# Side-chain changes in a minibinder against ant three-prime repair exonuclease 1

This site asks a binder to cover hydrophobic side chains while also satisfying exposed backbone groups and a cluster of acidic residues. The target is three-prime repair exonuclease 1 isoform X1 from Formicidae, possibly a single domain of it, and the binder has 93 residues. All structures and outcomes are computational predictions, not laboratory measurements.

Target sequence: MEIKTFIFFDLETTGLIKEKIMPRITEIALVAVSRESIFNCNKNSIPRLLSKLVLPVNPQTMIPPIVEDMTKLYNDDMQLVQPFEIEVYELIISFLQRFSPPICFVAHNGNKFDYPIFLAELACINKDQKYRTC

Starting binder: QEFTVQALSFAELYSGDDTGDEVTFTREEVKNLARSAYRILAMVKEKRRPEEAARFRAIADAVEAMSDDELRAVLEDLSLPYVDGGFLEALAQ

Backbone model:
């Protein structure tokens, strides 16, 4: 198959994955770039972006002070935005639907960090679950 | 020379199945993808994690001189699941 759109994906979270306990998302970034822009870009440039979505997310738990200081995502500010529920999910899906499939996600260390965390949040939307870290 | 990655859907990644399609890139395509990816990811990281953004830009700058083994490692670090036009339907499963 041939990928038509790349989505560069990055999360900020309340912390690292510790054993079986997933952190909560505090910010989601998605950057869409066409295949052509990636492969026609010269070596000294950033390719032209199709679009960018940056969503702060209420993690519904305390952000540790060291993480607040590092990221500048503060507990008081996160209370002002929506948590990762159906509305955030729908916004992300609508964003992705603007672009030509197949869509390929790209994330640094994503298989071990970003993707498990994102999938854990999605699973909590679809279930009435109190033990999301299990 | 070609680089092959097994592309997994998000559904396959979540289920642990490993039967996804293969995606092939030429050596120059891998260099273009890796360089662009780390420049974009650095741009995204700059506000929240400037030290990590600097490390990502250093990776992007090093790509042209990387060996094939180094390029494979970078490509694996970039973690490339795909989504067809049915992303919402896949998540509803």
């Amino acid at each position: 198959m041939e990928i038509k759109t790349f989505i560069f994906f990055d999360l900020e979270t309340t912390g690292l994955i510790k054993e079986k306990i997933m952190p909560r998302i505090t910010e989601i970034a998605l950057v869409a770039v066409s295949r052509e822009s990636i492969f026609n870009c010269n070596k000294n440039s950033i390719p032209r972006l199709l679009s960018k979505l940056v969503l702060p997310v209420n993690p519904q738990t305390m952000i540790p002070p060291i993480v607040e200081d590092m990221t500048k995502l503060y507990n008081d500010d996160m209370q002002l935005v929506q948590p990762f529920e159906i509305e955030v999910y729908e916004l992300i899906i609508s964003f992705l639907q603007r672009f030509s499939p197949p869509i390929c996600f790209v994330a640094h260390n994503g298989n071990k960090f970003d993707y498990p965390i994102f999938l854990a949040e999605l699973a909590c939307i679809n279930k009435d679950q109190k033990y999301r870290t299990c | 020379q070609e680089f092959t990655v097994q592309a997994l859907s998000f559904a396959e990644l979540y289920s642990g199945d490993d039967t996804g399609d293969e995606v092939t890139f030429t050596r120059e395509e891998v260099k273009n993808l890796a360089r662009s990816a780390y420049r974009i990811l650095a741009m995204v990281k700059e506000k929240r994690r400037p030290e990590e953004a600097a490390r990502f830009r250093a990776i992007a700058d090093a790509v042209e001189a990387m060996s094939d083994d180094e390029l494979r490692a970078v490509l694996e670090d970039l973690s490339l699941p795909y989504v067809d036009g049915g992303f919402l339907e896949a998540l509803a499963q």

Each candidate is made from, and compared with, the working design, the best so far. Residues belong to the binder unless assigned to the target.

## Phe10 to Met, Glu52 to Pro

Summary for this pair: a neutral change in predicted binding. Met10, in the first helix, still touches target Phe105 and trades target Tyr115 for Phe118, so a flexible hydrophobic chain seems acceptable here. Pro52 gives up only a marginal contact with target His108. Neither change is kept.

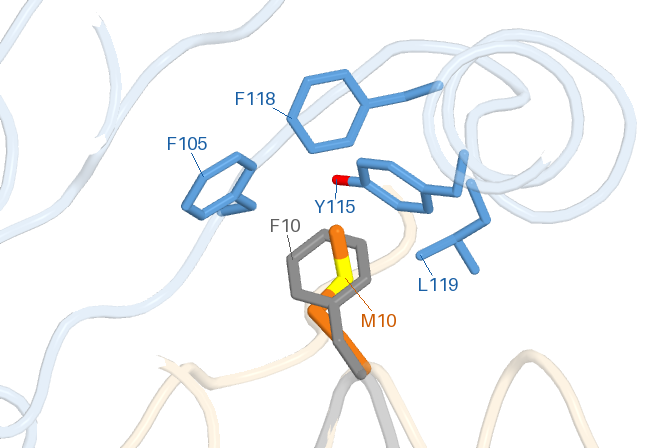
Phe10 to Met beside target Phe105, Tyr115, Phe118 and Leu119, with the old side chain gray, the new one orange and target residues blue. Here and below, any dashes link polar atoms that lie close in one sampled model; some don't hold up in repeat predictions, and the text doesn't count them.

## Lys47 to His, Leu88 to Ile

Swap these in and the binder is expected to bind much like the working design. Position 47 only grazes target Thr71 either way. Ile88 rests against target Ile93 and Gln97, where leucine merely brushed Ile93, but with no evident benefit. The working design stands.

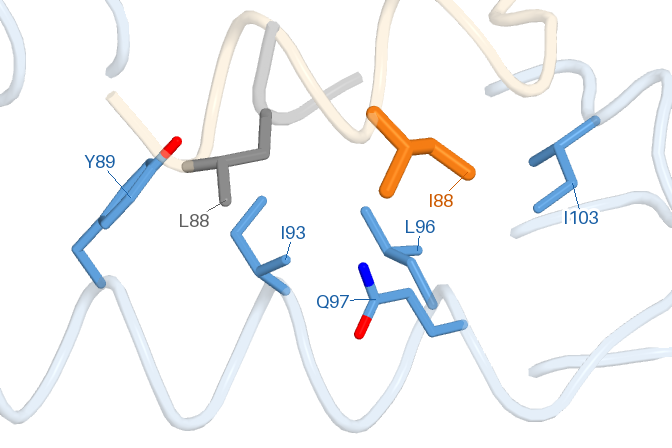
Leu88 to Ile near target Ile93 and Gln97.

## Asp21 to Ile, Leu80 to Glu

In terms of binding, these changes presumably leave the binder on par with the working design. Ile21 firms up a faint contact with target Met1. Glu80, in the third strand, keeps target Cys104 but loses Val106. A small gain may offset a small loss, and neither change is retained.

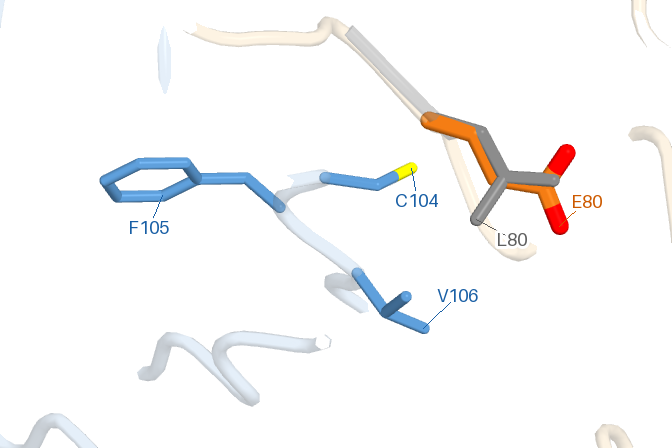
Leu80 to Glu opposite target Cys104, Phe105 and Val106.

## Glu22 to Tyr, Met43 to Phe

The predicted result is neutral. Position 22 goes from skimming target Met1 to forming a backbone hydrogen bond with it, while position 43 exchanges a glancing contact with target Leu49 for one with Lys52. Both appear peripheral, and both changes are dropped.

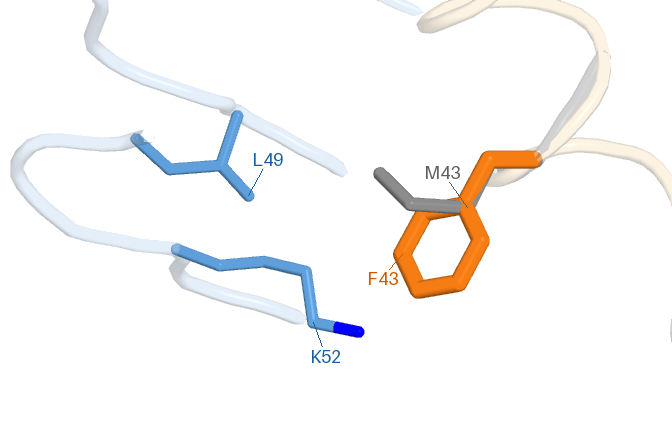
Met43 to Phe near target Leu49 and Lys52.

## Glu29 to Leu, Tyr38 to Ser

With these changes in the second helix, the design is predicted to be a weaker binder. Leu29 stays against target Phe39 but cannot keep the salt bridge to target Arg35. Tyr38 stacked against and hydrogen-bonded to target His108, whereas the short serine makes no stable contact. The binder shifts, and Phe10 leaves target Phe105 and Tyr115. Either change could be responsible, and both are discarded.

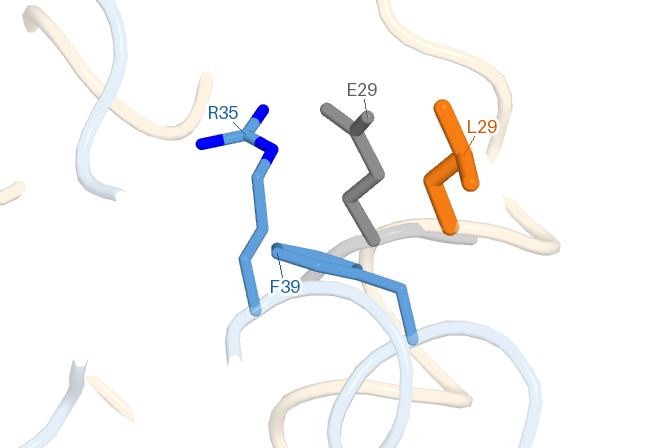
Glu29 to Leu beside target Arg35 and Phe39.

## Arg39 to Gln, Leu88 to Arg

For modelled binding, this candidate is level with the working design. Gln39 keeps target Ile46 but loses arginine's hydrogen bonds to the backbone of target Lys43 and Ser45. Arg88 lies more firmly against target Ile93 than leucine did and forms a salt bridge with target Glu90, possibly compensating. Neither is adopted.

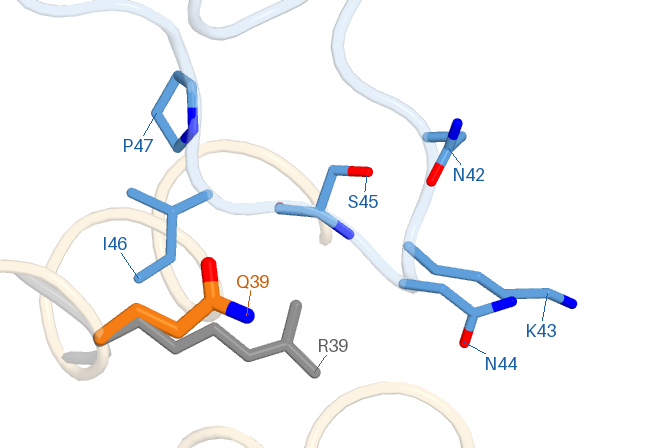
Arg39 to Gln along the target loop from Asn42 to Pro47.

## Leu13 to Ile, Ser79 to Asn

Summary for these changes: a predicted improvement. Ile13 keeps target Tyr115 and adds Leu119. Asn79 preserves serine's contacts with target Gly110, Asn111 and Tyr115, and takes over from Leu78 a backbone hydrogen bond to target Ala107. Broader hydrophobic cover or a better-seated strand could explain the gain. This candidate becomes the working design.

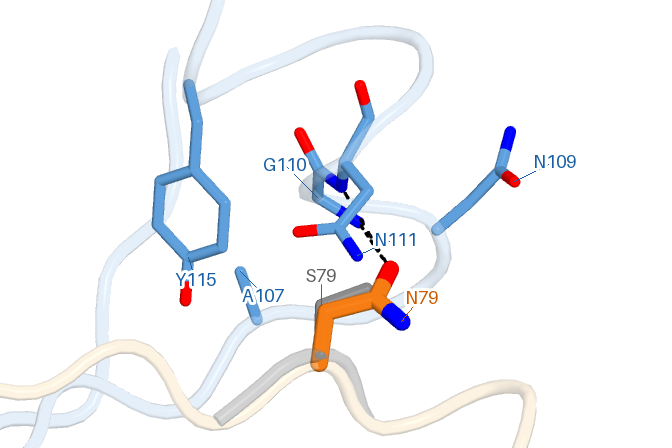
Ser79 to Asn among target Ala107, Gly110, Asn111 and Tyr115.

## Leu33 to Arg, Arg39 to Tyr

Make these changes and the binder is expected to weaken. Arg33 retains target Phe6, loses Ile38 and brings positive charge close to target Arg35. Tyr39 touches target Ile46 but loses the hydrogen bonds to the loop backbone. Since the Gln39 candidate tolerated that loss, charge repulsion or the ring's bulk may matter more. Neither change is kept.

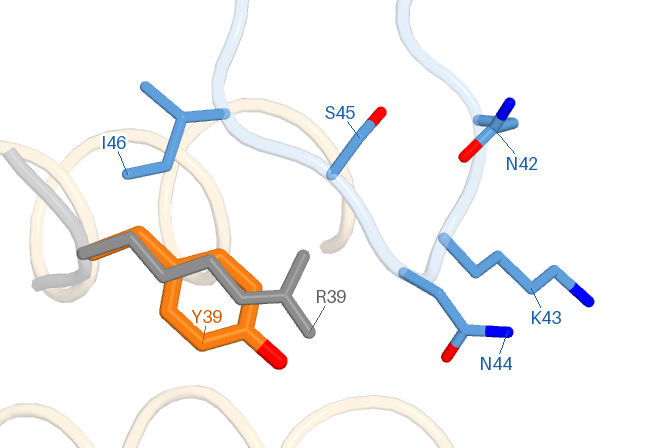
Arg39 to Tyr along the target loop from Asn42 to Ile46.

## Tyr38 to Asn, Leu41 to Val

In predicted binding, this pair makes the binder far inferior to the working design. Asn38 loses tyrosine's packing and hydrogen bond with target His108. Val41 loses leucine's light contacts with target Phe8, Phe9, Asp10, Val106 and His108. Shortening both side chains probably leaves a gap under the second helix, and both changes are rejected.

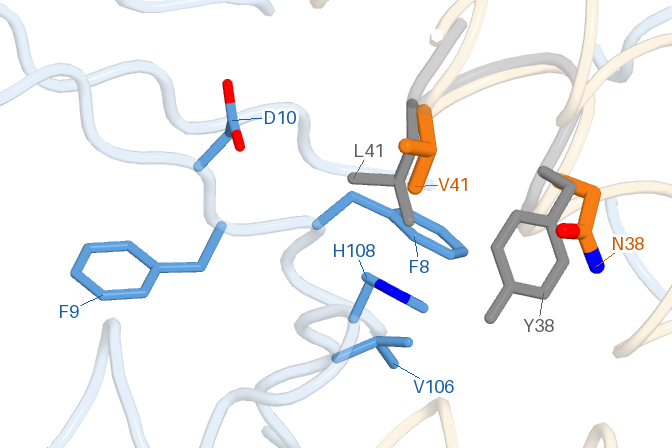
Tyr38 to Asn and Leu41 to Val facing target Phe8, Asp10, Val106 and His108.

## Pro81 to Val, Gly85 to Tyr

The computed outcome is an improvement. Val81 keeps the backbone hydrogen bond to target Phe105 and the contact with target Tyr115, though it no longer packs against Phe105. Gly85 had no lasting contact, whereas Tyr85 covers target Ile93, Leu96 and Gln97 and hydrogen-bonds to the Leu96 backbone. The added burial may help, as may valine's preference for strands. Both changes enter the working design.

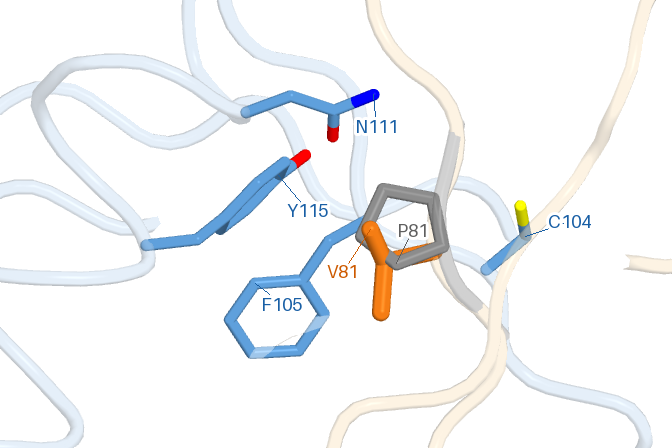
Pro81 to Val beside target Cys104, Phe105, Asn111 and Tyr115.

## Asn32 to His, Glu64 to Trp

Swap these in and predicted binding stays about the same. His32 keeps target Phe39, adds Ile38 and moves its hydrogen bond from the backbone of target Phe39 to that of Cys41. Trp64 lies against target Lys43 without glutamate's salt bridge, suggesting that the charge pair contributes little. The working design is unchanged.

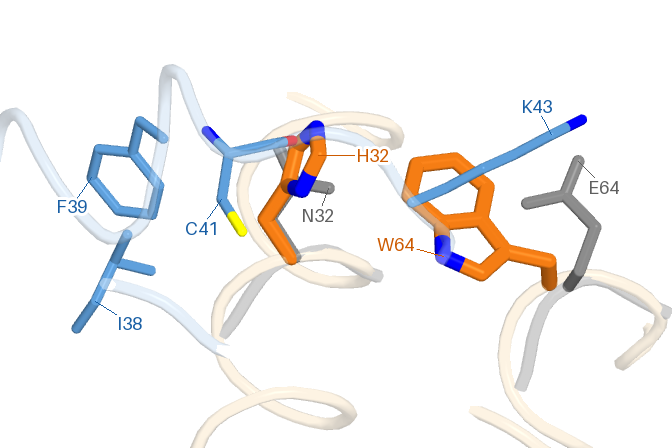
Asn32 to His and Glu64 to Trp near target Ile38, Phe39, Cys41 and Lys43.

## Lys47 to His, Glu89 to Val

These changes presumably put binding on par with the working design. His47 brushes target Lys72 as well as Thr71. Val89 only grazes target Tyr89, losing a hydrogen bond made by the binder's backbone. Neither position seems to bear much load, and neither change is retained.

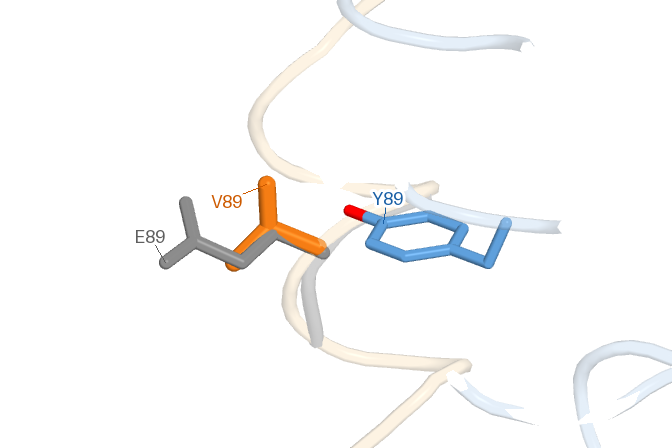
Glu89 to Val beside target Tyr89.

## Ile13 to Leu, Arg35 to Tyr

Summary for this candidate: neutral, by prediction. Leu13 keeps target Asn111 and Tyr115 but loses Pro116 and Leu119. Tyr35 leaves target Lys43 for Asn44 and Ser45, hydrogen-bonding to the Asn44 backbone. Isoleucine may be dispensable at 13, or tyrosine may mask its loss. The working design keeps Ile13 and Arg35.

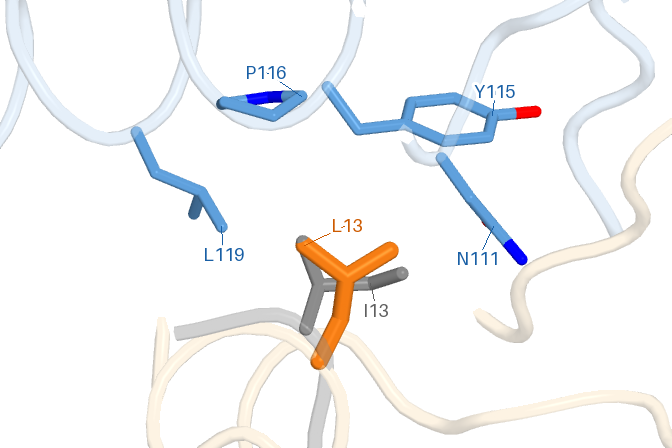
Ile13 to Leu against target Asn111, Tyr115, Pro116 and Leu119.

## Glu29 to Asp, Leu91 to Ala

With this pair, the binder is expected to match the working design. Asp29 touches target Phe39 as glutamate did. Ala91 keeps target Leu122 but loses Leu119 and Ala123, and the contacts do not explain why this costs so little. Neither change is carried forward.

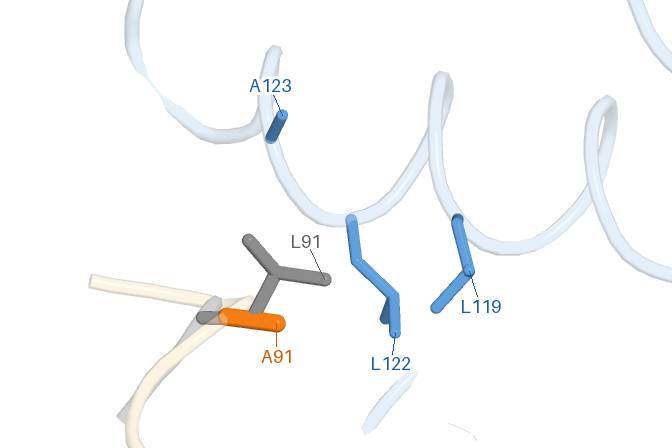
Leu91 to Ala facing target Leu119, Leu122 and Ala123.

## Phe10 to Tyr, Arg39 to Trp

In modelled binding, this candidate is inferior to the working design. Tyr10 keeps target Leu119 but loses Phe105, Tyr115 and Phe118, perhaps because its hydroxyl suits this hydrophobic pocket poorly. Trp39 retains target Ile46 without the hydrogen bonds to the loop backbone. Either could account for the setback, and both are discarded.

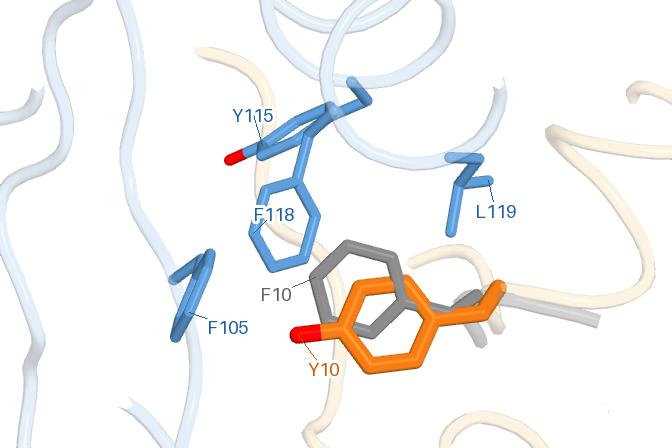
Phe10 to Tyr among target Phe105, Tyr115, Phe118 and Leu119.

## Arg48 to Leu, Glu64 to Gln

The prediction for this pair is neutral. Leu48 still touches target Glu12 and Leu73 but loses the salt bridge to target Glu27 and all contact with target Thr71. Gln64 stays against target Lys43 without a salt bridge. Such charge pairs may barely repay the cost of shedding water. Neither change is adopted.

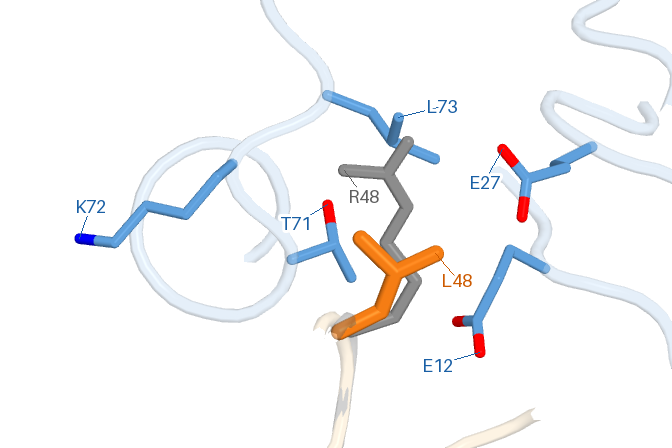
Arg48 to Leu near target Glu12, Glu27, Thr71 and Leu73.

## The final design

The best design carries Leu13 to Ile, Ser79 to Asn, Pro81 to Val and Gly85 to Tyr. Its predicted binding is far better than that of the starting binder, and its interface is modelled with confidence.

Final sequence: QEFTVQALSFAEIYSGDDTGDEVTFTREEVKNLARSAYRILAMVKEKRRPEEAARFRAIADAVEAMSDDELRAVLEDLNLVYVDYGFLEALAQ

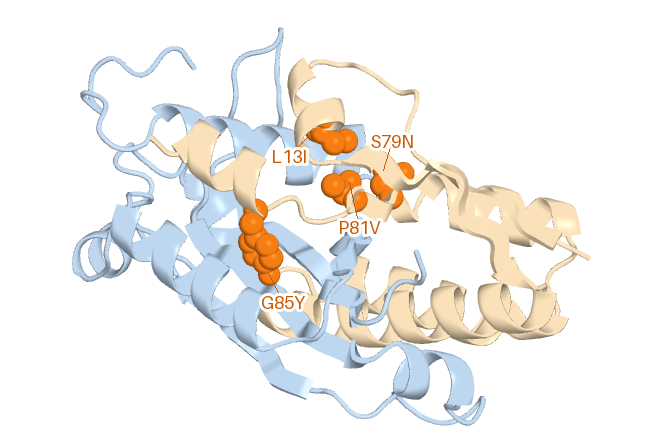
The final complex, with the target pale blue, the binder pale orange and side chains that differ from the start as orange spheres.

## What the target wants from a binder

Because changes came in pairs, preferences at single positions remain inferences. The predictions favor a strand, with Asn79, Val81 and Val83, that pairs with the backbone of target Ile103 to Ala107. Around it they favor hydrophobic residues at 10 and 13, against target Phe105, Tyr115 and Leu119, and a large aromatic at 85, over target Ile93 and Leu96.

On the second helix, they favor tyrosine at 38 against target His108, leucine at 33 and 41, and a slender polar side chain at 39. Ile40, never varied, covers target Phe8, Val31, Pro47 and Leu49. The salt bridges from 48 and 64 appear optional.

The features to avoid are those of the candidates predicted to bind worse, above all short side chains at 38 and 41 together. The others are a small residue at 38 combined with leucine at 29, positive charge at 33 near target Arg35, an aromatic ring at 39 and a hydroxyl on the ring at 10.